The target is a STAS/SEC14 domain-containing protein from Pseudomonadota.

Target sequence: MTYEVAWEGRGAVKRFFGHVTEDDMLQSVLETESDRRFDDLRYVINDFTDITGSSVTLPTIEDIAIADIGASHSNPSIRIAVVTTDPDIEALVNHYANSPLNAYETRIFSSMEAARVWLGPTCPPLSP

Starting binder sequence: MTDFEKDLKEDEQLEQLPEYIQERAAEVAALERAVLAGGSEEVKDKFRRRTALLATLIEIYELFAAHVEANAPQRERRRRAAGLRQ

Co-folded model of the target and the binder:
Amino acid sequence: MTYEVAWEGRGAVKRFFGHVTEDDMLQSVLETESDRRFDDLRYVINDFTDITGSSVTLPTIEDIAIADIGASHSNPSIRIAVVTTDPDIEALVNHYANSPLNAYETRIFSSMEAARVWLGPTCPPLSP
Amino acid sequence: MTDFEKDLKEDEQLEQLPEYIQERAAEVAALERAVLAGGSEEVKDKFRRRTALLATLIEIYELFAAHVEANAPQRERRRRAAGLRQ
């Protein structure tokens, strides 16, 4: 297992380490989206600071986007922060963020501190 | 994002999903061929997981399409209102 999920307030922090596989990435998404707390979730922080490599591919990102479309049906109000300086991770995240399939606003930050500033007041109102 | 802008995004997503799902189905079929040709346990496990994922993606698409259809009157009202602003 190359990730941990820590639930906090209105958010979930996913910390990845070691070599991140496509199955680990997808499982991390499906884990939070099937959790009883998911309907109250307002942000996810994906922290890749401690990874040593990744075998995640663009098809995996598109699978995640489709799962997020399904999840957004019950919870449309999540923002996704990604903490990384790894250019391969940045390229994957930019593919998601710019894809017409994306369900959630997504931004990249070089530090956890910057990510938390963006997430700011912890609970945006639900869109009608 | 306004409700109309959300409607437009949903239309784009519905347009793209069937072809994407067909591509995932082709990948599952390729994994099945690898299994039948004497694939490793790792390949067999991947085939099972991707097959289950494909079924999930199809279900999500069907539920999404049904949601859009159920909301067609509201979506039509929003479309007409947006046209009147032209």

The structures and the effect of every edit are inferred from computational predictions of the complex, and none is measured.

## Variant 1: Q13G

With Q13G, in the binder's first helix, predicted affinity falls. The model cannot place either this variant or the starting binder reliably on the target, so there are no contacts to explain the difference. Glycine removes the side chain and tends to destabilize helices, and either effect could contribute. The starting design remains the reference, the design on which the next edit is made.

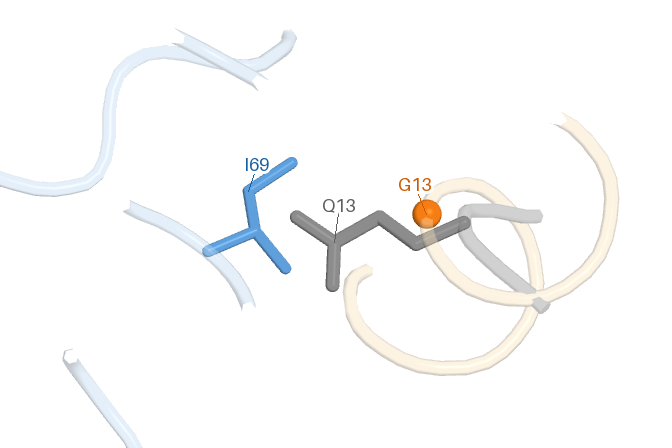
Q13G near target Ile69, with the old binder laid onto the new pose, the old side chain in gray, the new residue in orange and the target in blue. These views use one predicted model apiece and draw its polar contacts as dashes; the text goes by what most predictions agree on, which may be fewer bonds.

## Variant 2: T56H

T56H, in the second helix, makes the design far more likely to bind, by the model, and becomes the reference. The binder now takes up a defined position on the target, yet its His56 makes no consistent contact there. Direct contacts therefore do not explain the gain. An effect on how the binder's own helices sit together is possible, but that is conjecture.

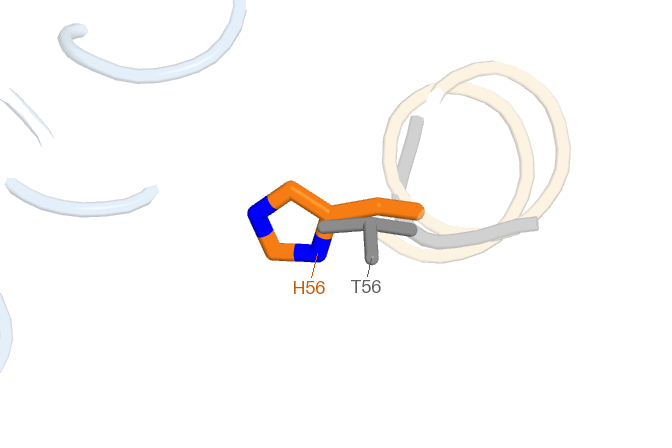
The T56H site, with no target residue near enough to be drawn.

## Variant 3: Q16I

Predicted affinity rises with Q16I in the first helix. Binder Gln16 rests against Pro100 in a target loop, whereas Ile16 reaches both Pro100 and Leu101. Both are nonpolar, so a branched hydrocarbon plausibly suits them better than an amide does.

The interface also adjusts elsewhere. Binder Arg24 gains a hydrogen bond to the backbone of target Pro59, and binder Arg50 a salt bridge with target Glu22. Meanwhile, binder Gln13 loses its hydrogen bond to the target's Asn102 backbone, and binder Tyr20 comes off target Asp63. The benefit may thus be more than local. Q16I is carried forward.

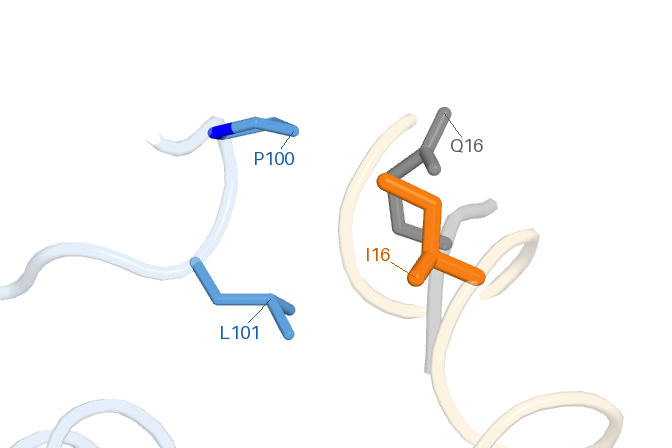
Q16I beside target Pro100 and Leu101.

## Variant 4: F64Y

F64Y, in the second helix, is expected to hurt badly. In the reference, binder Phe64 lies against target His73; with tyrosine, the model no longer settles on a bound arrangement. The only addition is a hydroxyl, which suggests that the tip of the ring sits where there is little room or no partner for a polar group. Phe64 stays.

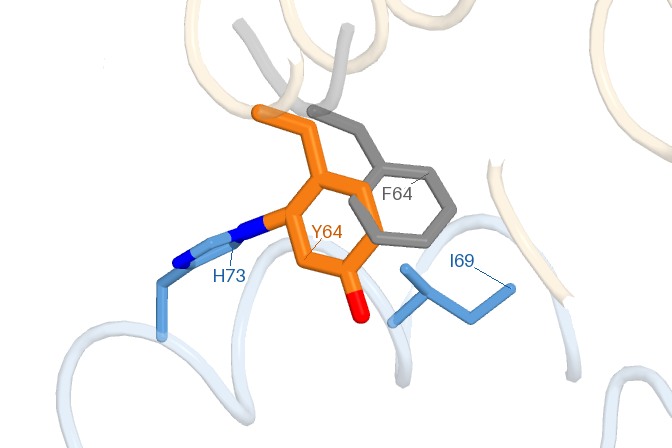
F64Y with target Ile69 and His73.

## Variant 5: R50K

R50K, also in the second helix, leaves predicted affinity about where it was. Binder Arg50 forms salt bridges with target Glu22 and Asp23, while Lys50 makes neither and only grazes target Asp63. Those particular bridges appear dispensable, at least while a positive charge remains near this acidic surface. The reference keeps Arg50.

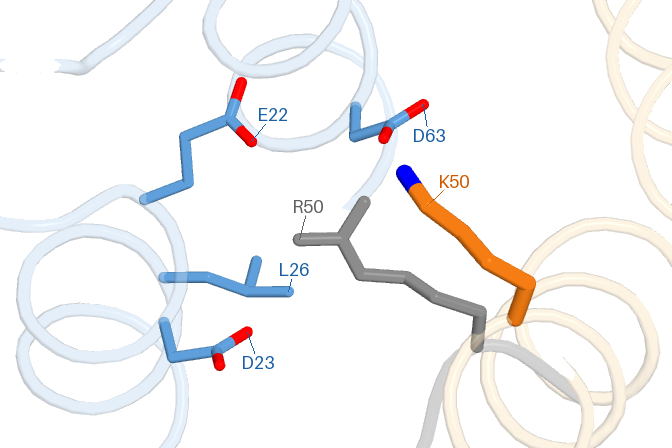
R50K among target Glu22, Asp23, Leu26 and Asp63.

## Variant 6: Q13F/L17Y/I60T

The combination Q13F/L17Y/I60T, spanning both helices, is predicted to bind much worse. In the reference, binder Gln13 touches target Ile69 and Leu101 and hydrogen-bonds to the backbone of Pro100. Binder Leu17 meets target Ile66 and Leu101, and binder Ile60 covers target Ile66 and Gly70. After the edits, no dependable placement remains.

Each edit has a plausible cost: phenylalanine cannot make the side-chain hydrogen bond, tyrosine brings bulk and a hydroxyl to a nonpolar patch, and threonine offers less hydrophobic surface than isoleucine. Their effects cannot be separated here, and none is kept.

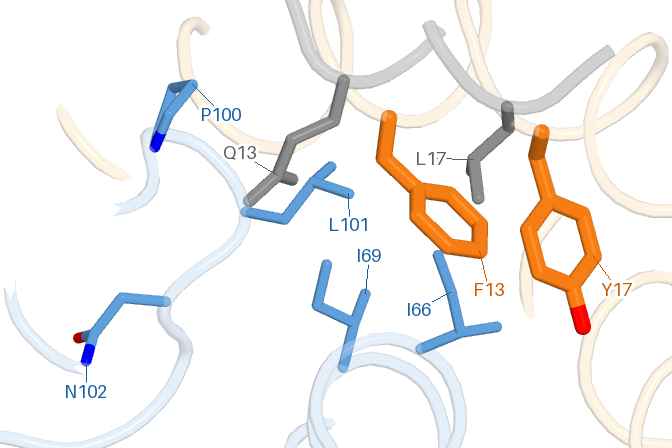
Q13F and L17Y with target Ile66, Ile69, Pro100, Leu101 and Asn102.

## Variant 7: I60V

The binder is predicted to bind better with I60V, which joins the reference. Ile60, in the binder's second helix, contacts target Ile66 and Gly70; Val60 keeps both and adds Ile69 despite being smaller. Glycine leaves a flat spot on the target helix, and a shorter side chain may let the binder settle closer over it. Threonine has nearly the same shape but is polar, though its appearance only alongside other edits prevents a clean comparison.

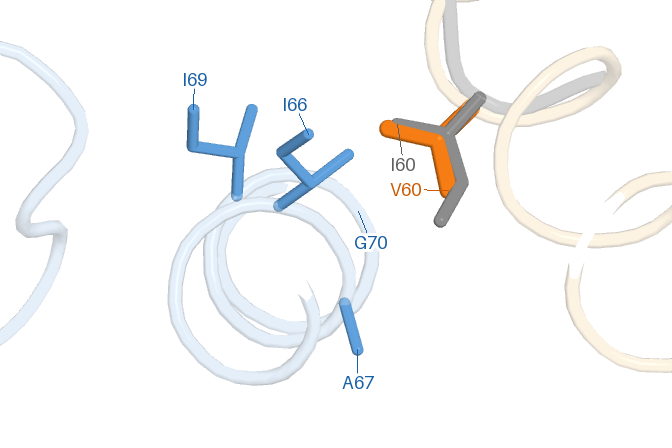
I60V facing target Ile66, Ala67, Ile69 and Gly70.

## Variant 8: L17I

L17I, in the first helix, is expected to help and is carried forward. Both side chains contact target Ile66 and Leu101. Elsewhere, binder Lys9 loses a hydrogen bond to target Asn102, though it has one to that residue's backbone afterwards, and binder Val60 loses its contact with target Ile69.

These changes do not account for an improvement. Moving the branch point closer to the backbone may give a better fit against the same nonpolar partners. The result also cautions against treating Val60's contact with Ile69 as essential.

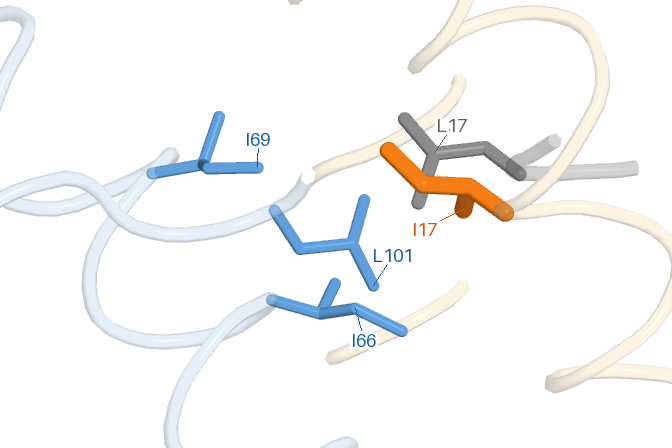
L17I beside target Ile66, Ile69 and Leu101.

## Variant 9: K9Y

By the model, K9Y in the first helix makes binding neither more nor less likely. Binder Lys9 hydrogen-bonds to the backbone of target Asn102. Tyr9 does so too, while also leaning on target Pro100 and bonding to its backbone, and binder His67 gains a hydrogen bond to target His73. The extra contacts bring no clear benefit, perhaps because such hydrogen bonds largely replace ones made with water. Lys9 is retained.

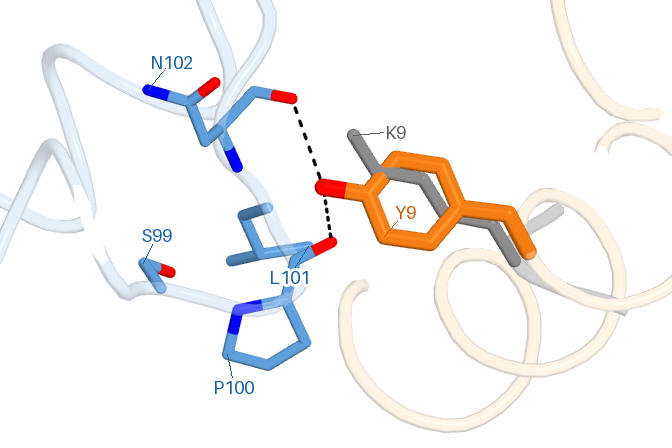
K9Y alongside target Ser99, Pro100, Leu101 and Asn102.

## Variant 10: R49N

Predicted affinity hardly moves with R49N in the second helix. Binder Arg49 lies against target Asp23 and forms a salt bridge with it, whereas the shorter, neutral Asn49 only brushes that residue. As at position 50, a salt bridge disappears at little cost, suggesting that this charge pair contributes little on its own. The reference is unchanged.

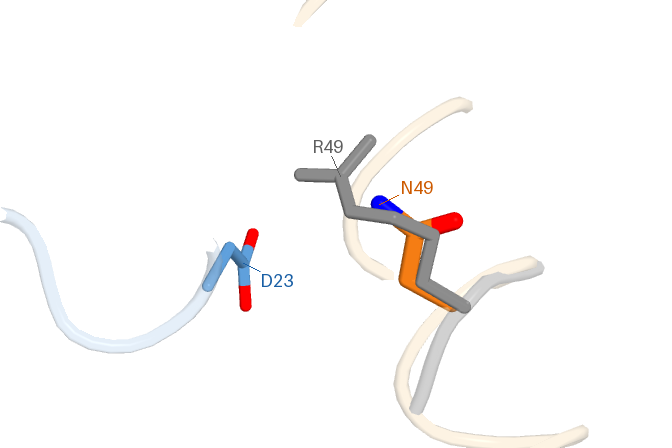
R49N opposite target Asp23.

## Variant 11: E12L/Y20I/R85P

Together, E12L/Y20I/R85P raise predicted affinity, and all three enter the reference. In the binder's first helix, Leu12 contacts target Pro100 as Glu12 did, and Ile20 contacts target Glu62 and Ile66 as Tyr20 did. Binder position 85 lies in a loop and has no lasting target contact as either arginine or proline. Binder Arg24 gains a salt bridge with target Glu62.

Leucine is a more natural neighbor for a proline ring than a carboxylate is, and the smaller Ile20 might leave Arg24 room to reach Glu62. Both readings are reasonable, but no single edit can be given the credit.

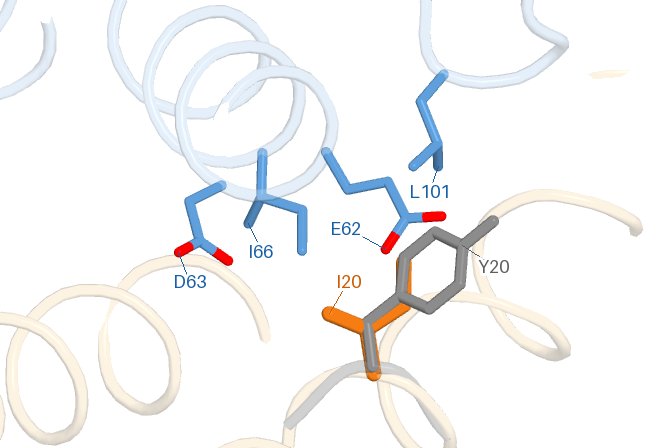
Y20I with target Glu62, Asp63, Ile66 and Leu101.

## Variant 12: H67Y

H67Y, in the second helix, is expected to make little difference. Binder His67 and its replacement Tyr67 both rest against target His73. Either flat ring seems able to supply this contact, and the position accepts a tyrosine where nearby position 64 does not. His67 stays in the reference.

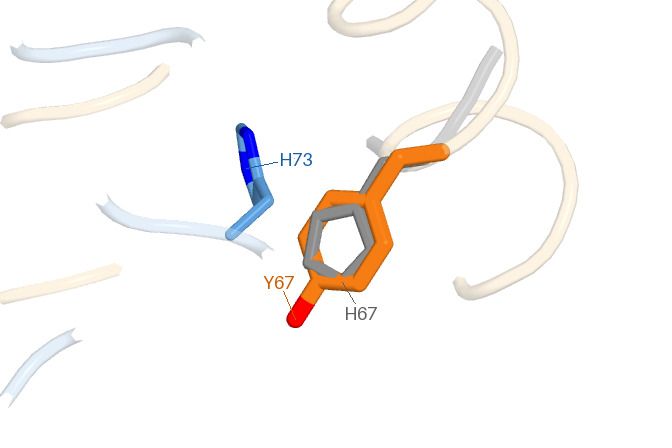
H67Y next to target His73.

## Variant 13: K9Y/L12A/R50E

With K9Y/L12A/R50E, the model finds binding far less likely, and the edits are dropped. In the reference, binder Lys9 bonds to the backbone of target Asn102, binder Leu12 covers target Pro100, and binder Arg50 pairs with target Glu22 and Asp23. The variant has no well-defined position on the target.

K9Y alone is neutral in an earlier reference, which turns suspicion toward the other edits. Alanine removes most of the nonpolar surface offered to Pro100, and glutamate puts a negative charge near two target carboxylates. Either change, or the combination, could be responsible.

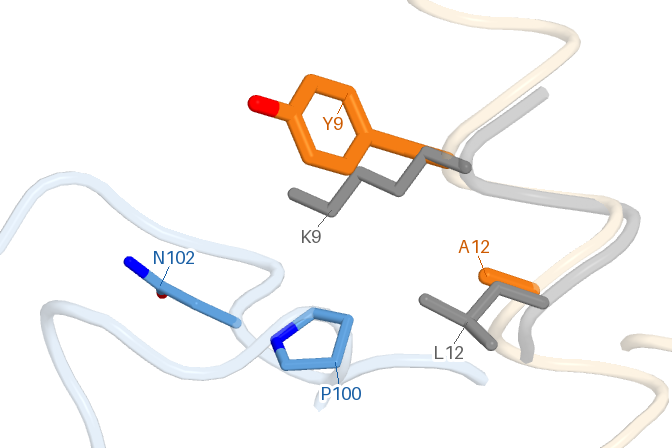
K9Y and L12A near target Pro100 and Asn102.

## Variant 14: I16F/R50I/L57D

Predicted affinity falls steeply with I16F/R50I/L57D. Binder Phe16 keeps the contact that Ile16 makes with target Pro100 but loses Leu101. Binder Ile50 gives up the salt bridges to target Glu22 and Asp23 and finds no stable partner. In the second helix, binder Asp57 still touches target Ile66, as Leu57 did, but now brings a negative charge close to target Asp63. Binder Arg24 also stops packing against Asp63, while binder His56 picks up target Ala67.

A carboxylate set between a hydrophobic side chain and another acid looks unfavorable, although the losses at positions 16 and 50 may matter as well. The reference stands.

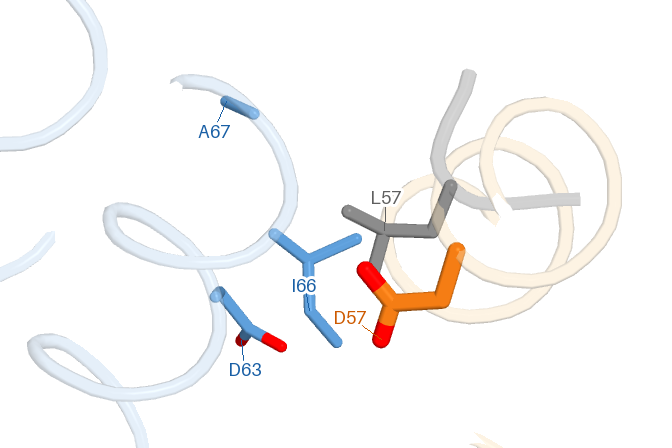
L57D among target Asp63, Ile66 and Ala67.

## Variant 15: R49F

The R49F variant is predicted to bind about as well as the reference. Binder Phe49 loses arginine's salt bridge with target Asp23 but still touches that residue, and it spreads onto target Leu26, Gln27 and Leu30. New packing might offset the lost charge pair. Since asparagine is also tolerated, however, the simpler inference is that position 49 has little influence. Arg49 is kept.

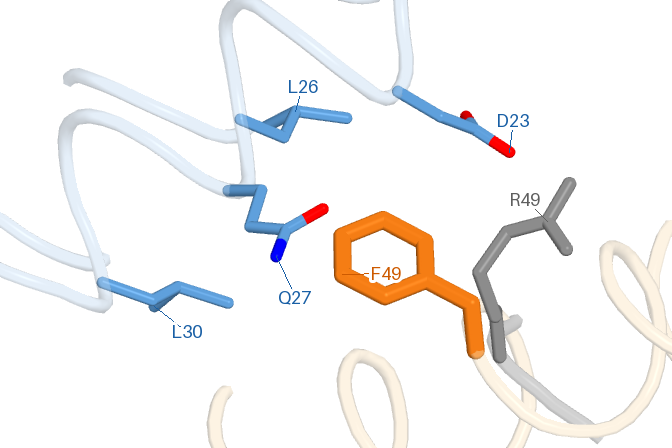
R49F with target Asp23, Leu26, Gln27 and Leu30.

## Variant 16: E59H

E59H, in the second helix, is expected neither to help nor to hurt. Binder position 59 has no persistent contact with the target as glutamate or as histidine, which fits its indifference to the change in charge. Binder Lys9 regains a hydrogen bond to target Asn102, with no evident benefit. The edit is not adopted.

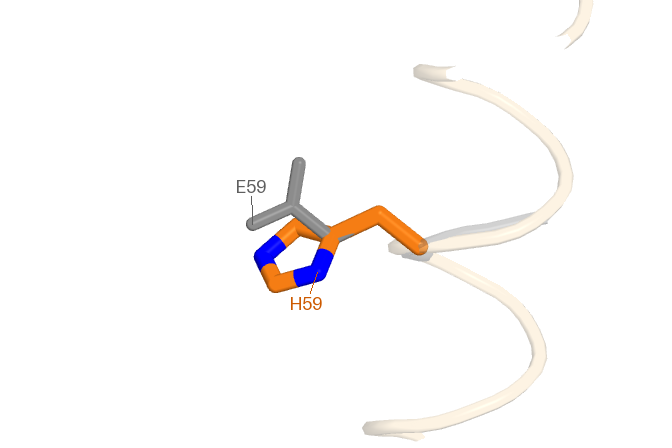
The E59H site, where no target residue lies close enough to be drawn.

## The resulting design

The best design overall is variant 11, which carries E12L/Q16I/L17I/Y20I/T56H/I60V/R85P relative to the start. It is predicted to bind far better than the starting binder, and its interface is modelled with confidence.

Final binder sequence: MTDFEKDLKEDLQLEIIPEIIQERAAEVAALERAVLAGGSEEVKDKFRRRTALLAHLIEVYELFAAHVEANAPQRERRRRAAGLPQ

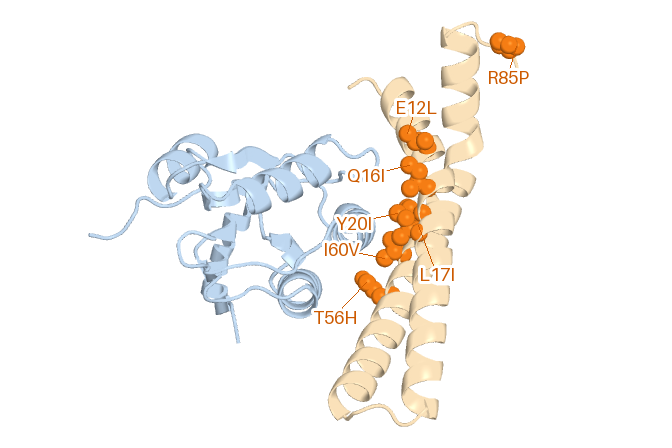
The whole final complex, with the target in pale blue, the binder in pale orange and the side chains that differ from the start as orange spheres.

## What this target wants

The predictions favor a binder that covers the nonpolar surface formed by the target's helical Ile66, Ile69 and Gly70 and its loop residues Pro100 and Leu101. The binder's first helix does this with aliphatic side chains, Leu12, Ile16, Ile17 and Ile20, while Gln13 adds packing and a hydrogen bond to the loop backbone. Its second helix supplies Leu57, a compact Val60 over target Gly70, and Phe64 against target Ile69 and His73. Single edits support isoleucine at 16 and 17, valine at 60 and phenylalanine over tyrosine at 64. Histidine at 56 is strongly favored over threonine, for reasons the contacts do not reveal.

Around this core the target is acidic, and the favored designs meet it with positive charge: binder Arg24 by target Glu62 and Asp63, and binder Arg50 by target Glu22 and Asp23. Individual salt bridges can be spared, since lysine serves about equally at 50 and neutral residues do at 49. Binder positions 9, 59 and 67 also tolerate the substitutions tried.

The predictions argue against glycine at binder position 13 and a hydroxyl on the ring at 64. Less certainly, because the evidence comes from combined edits, they disfavor acids at 50 and 57, large aromatics at 13, 16 and 17, alanine at 12 and a polar side chain at 60.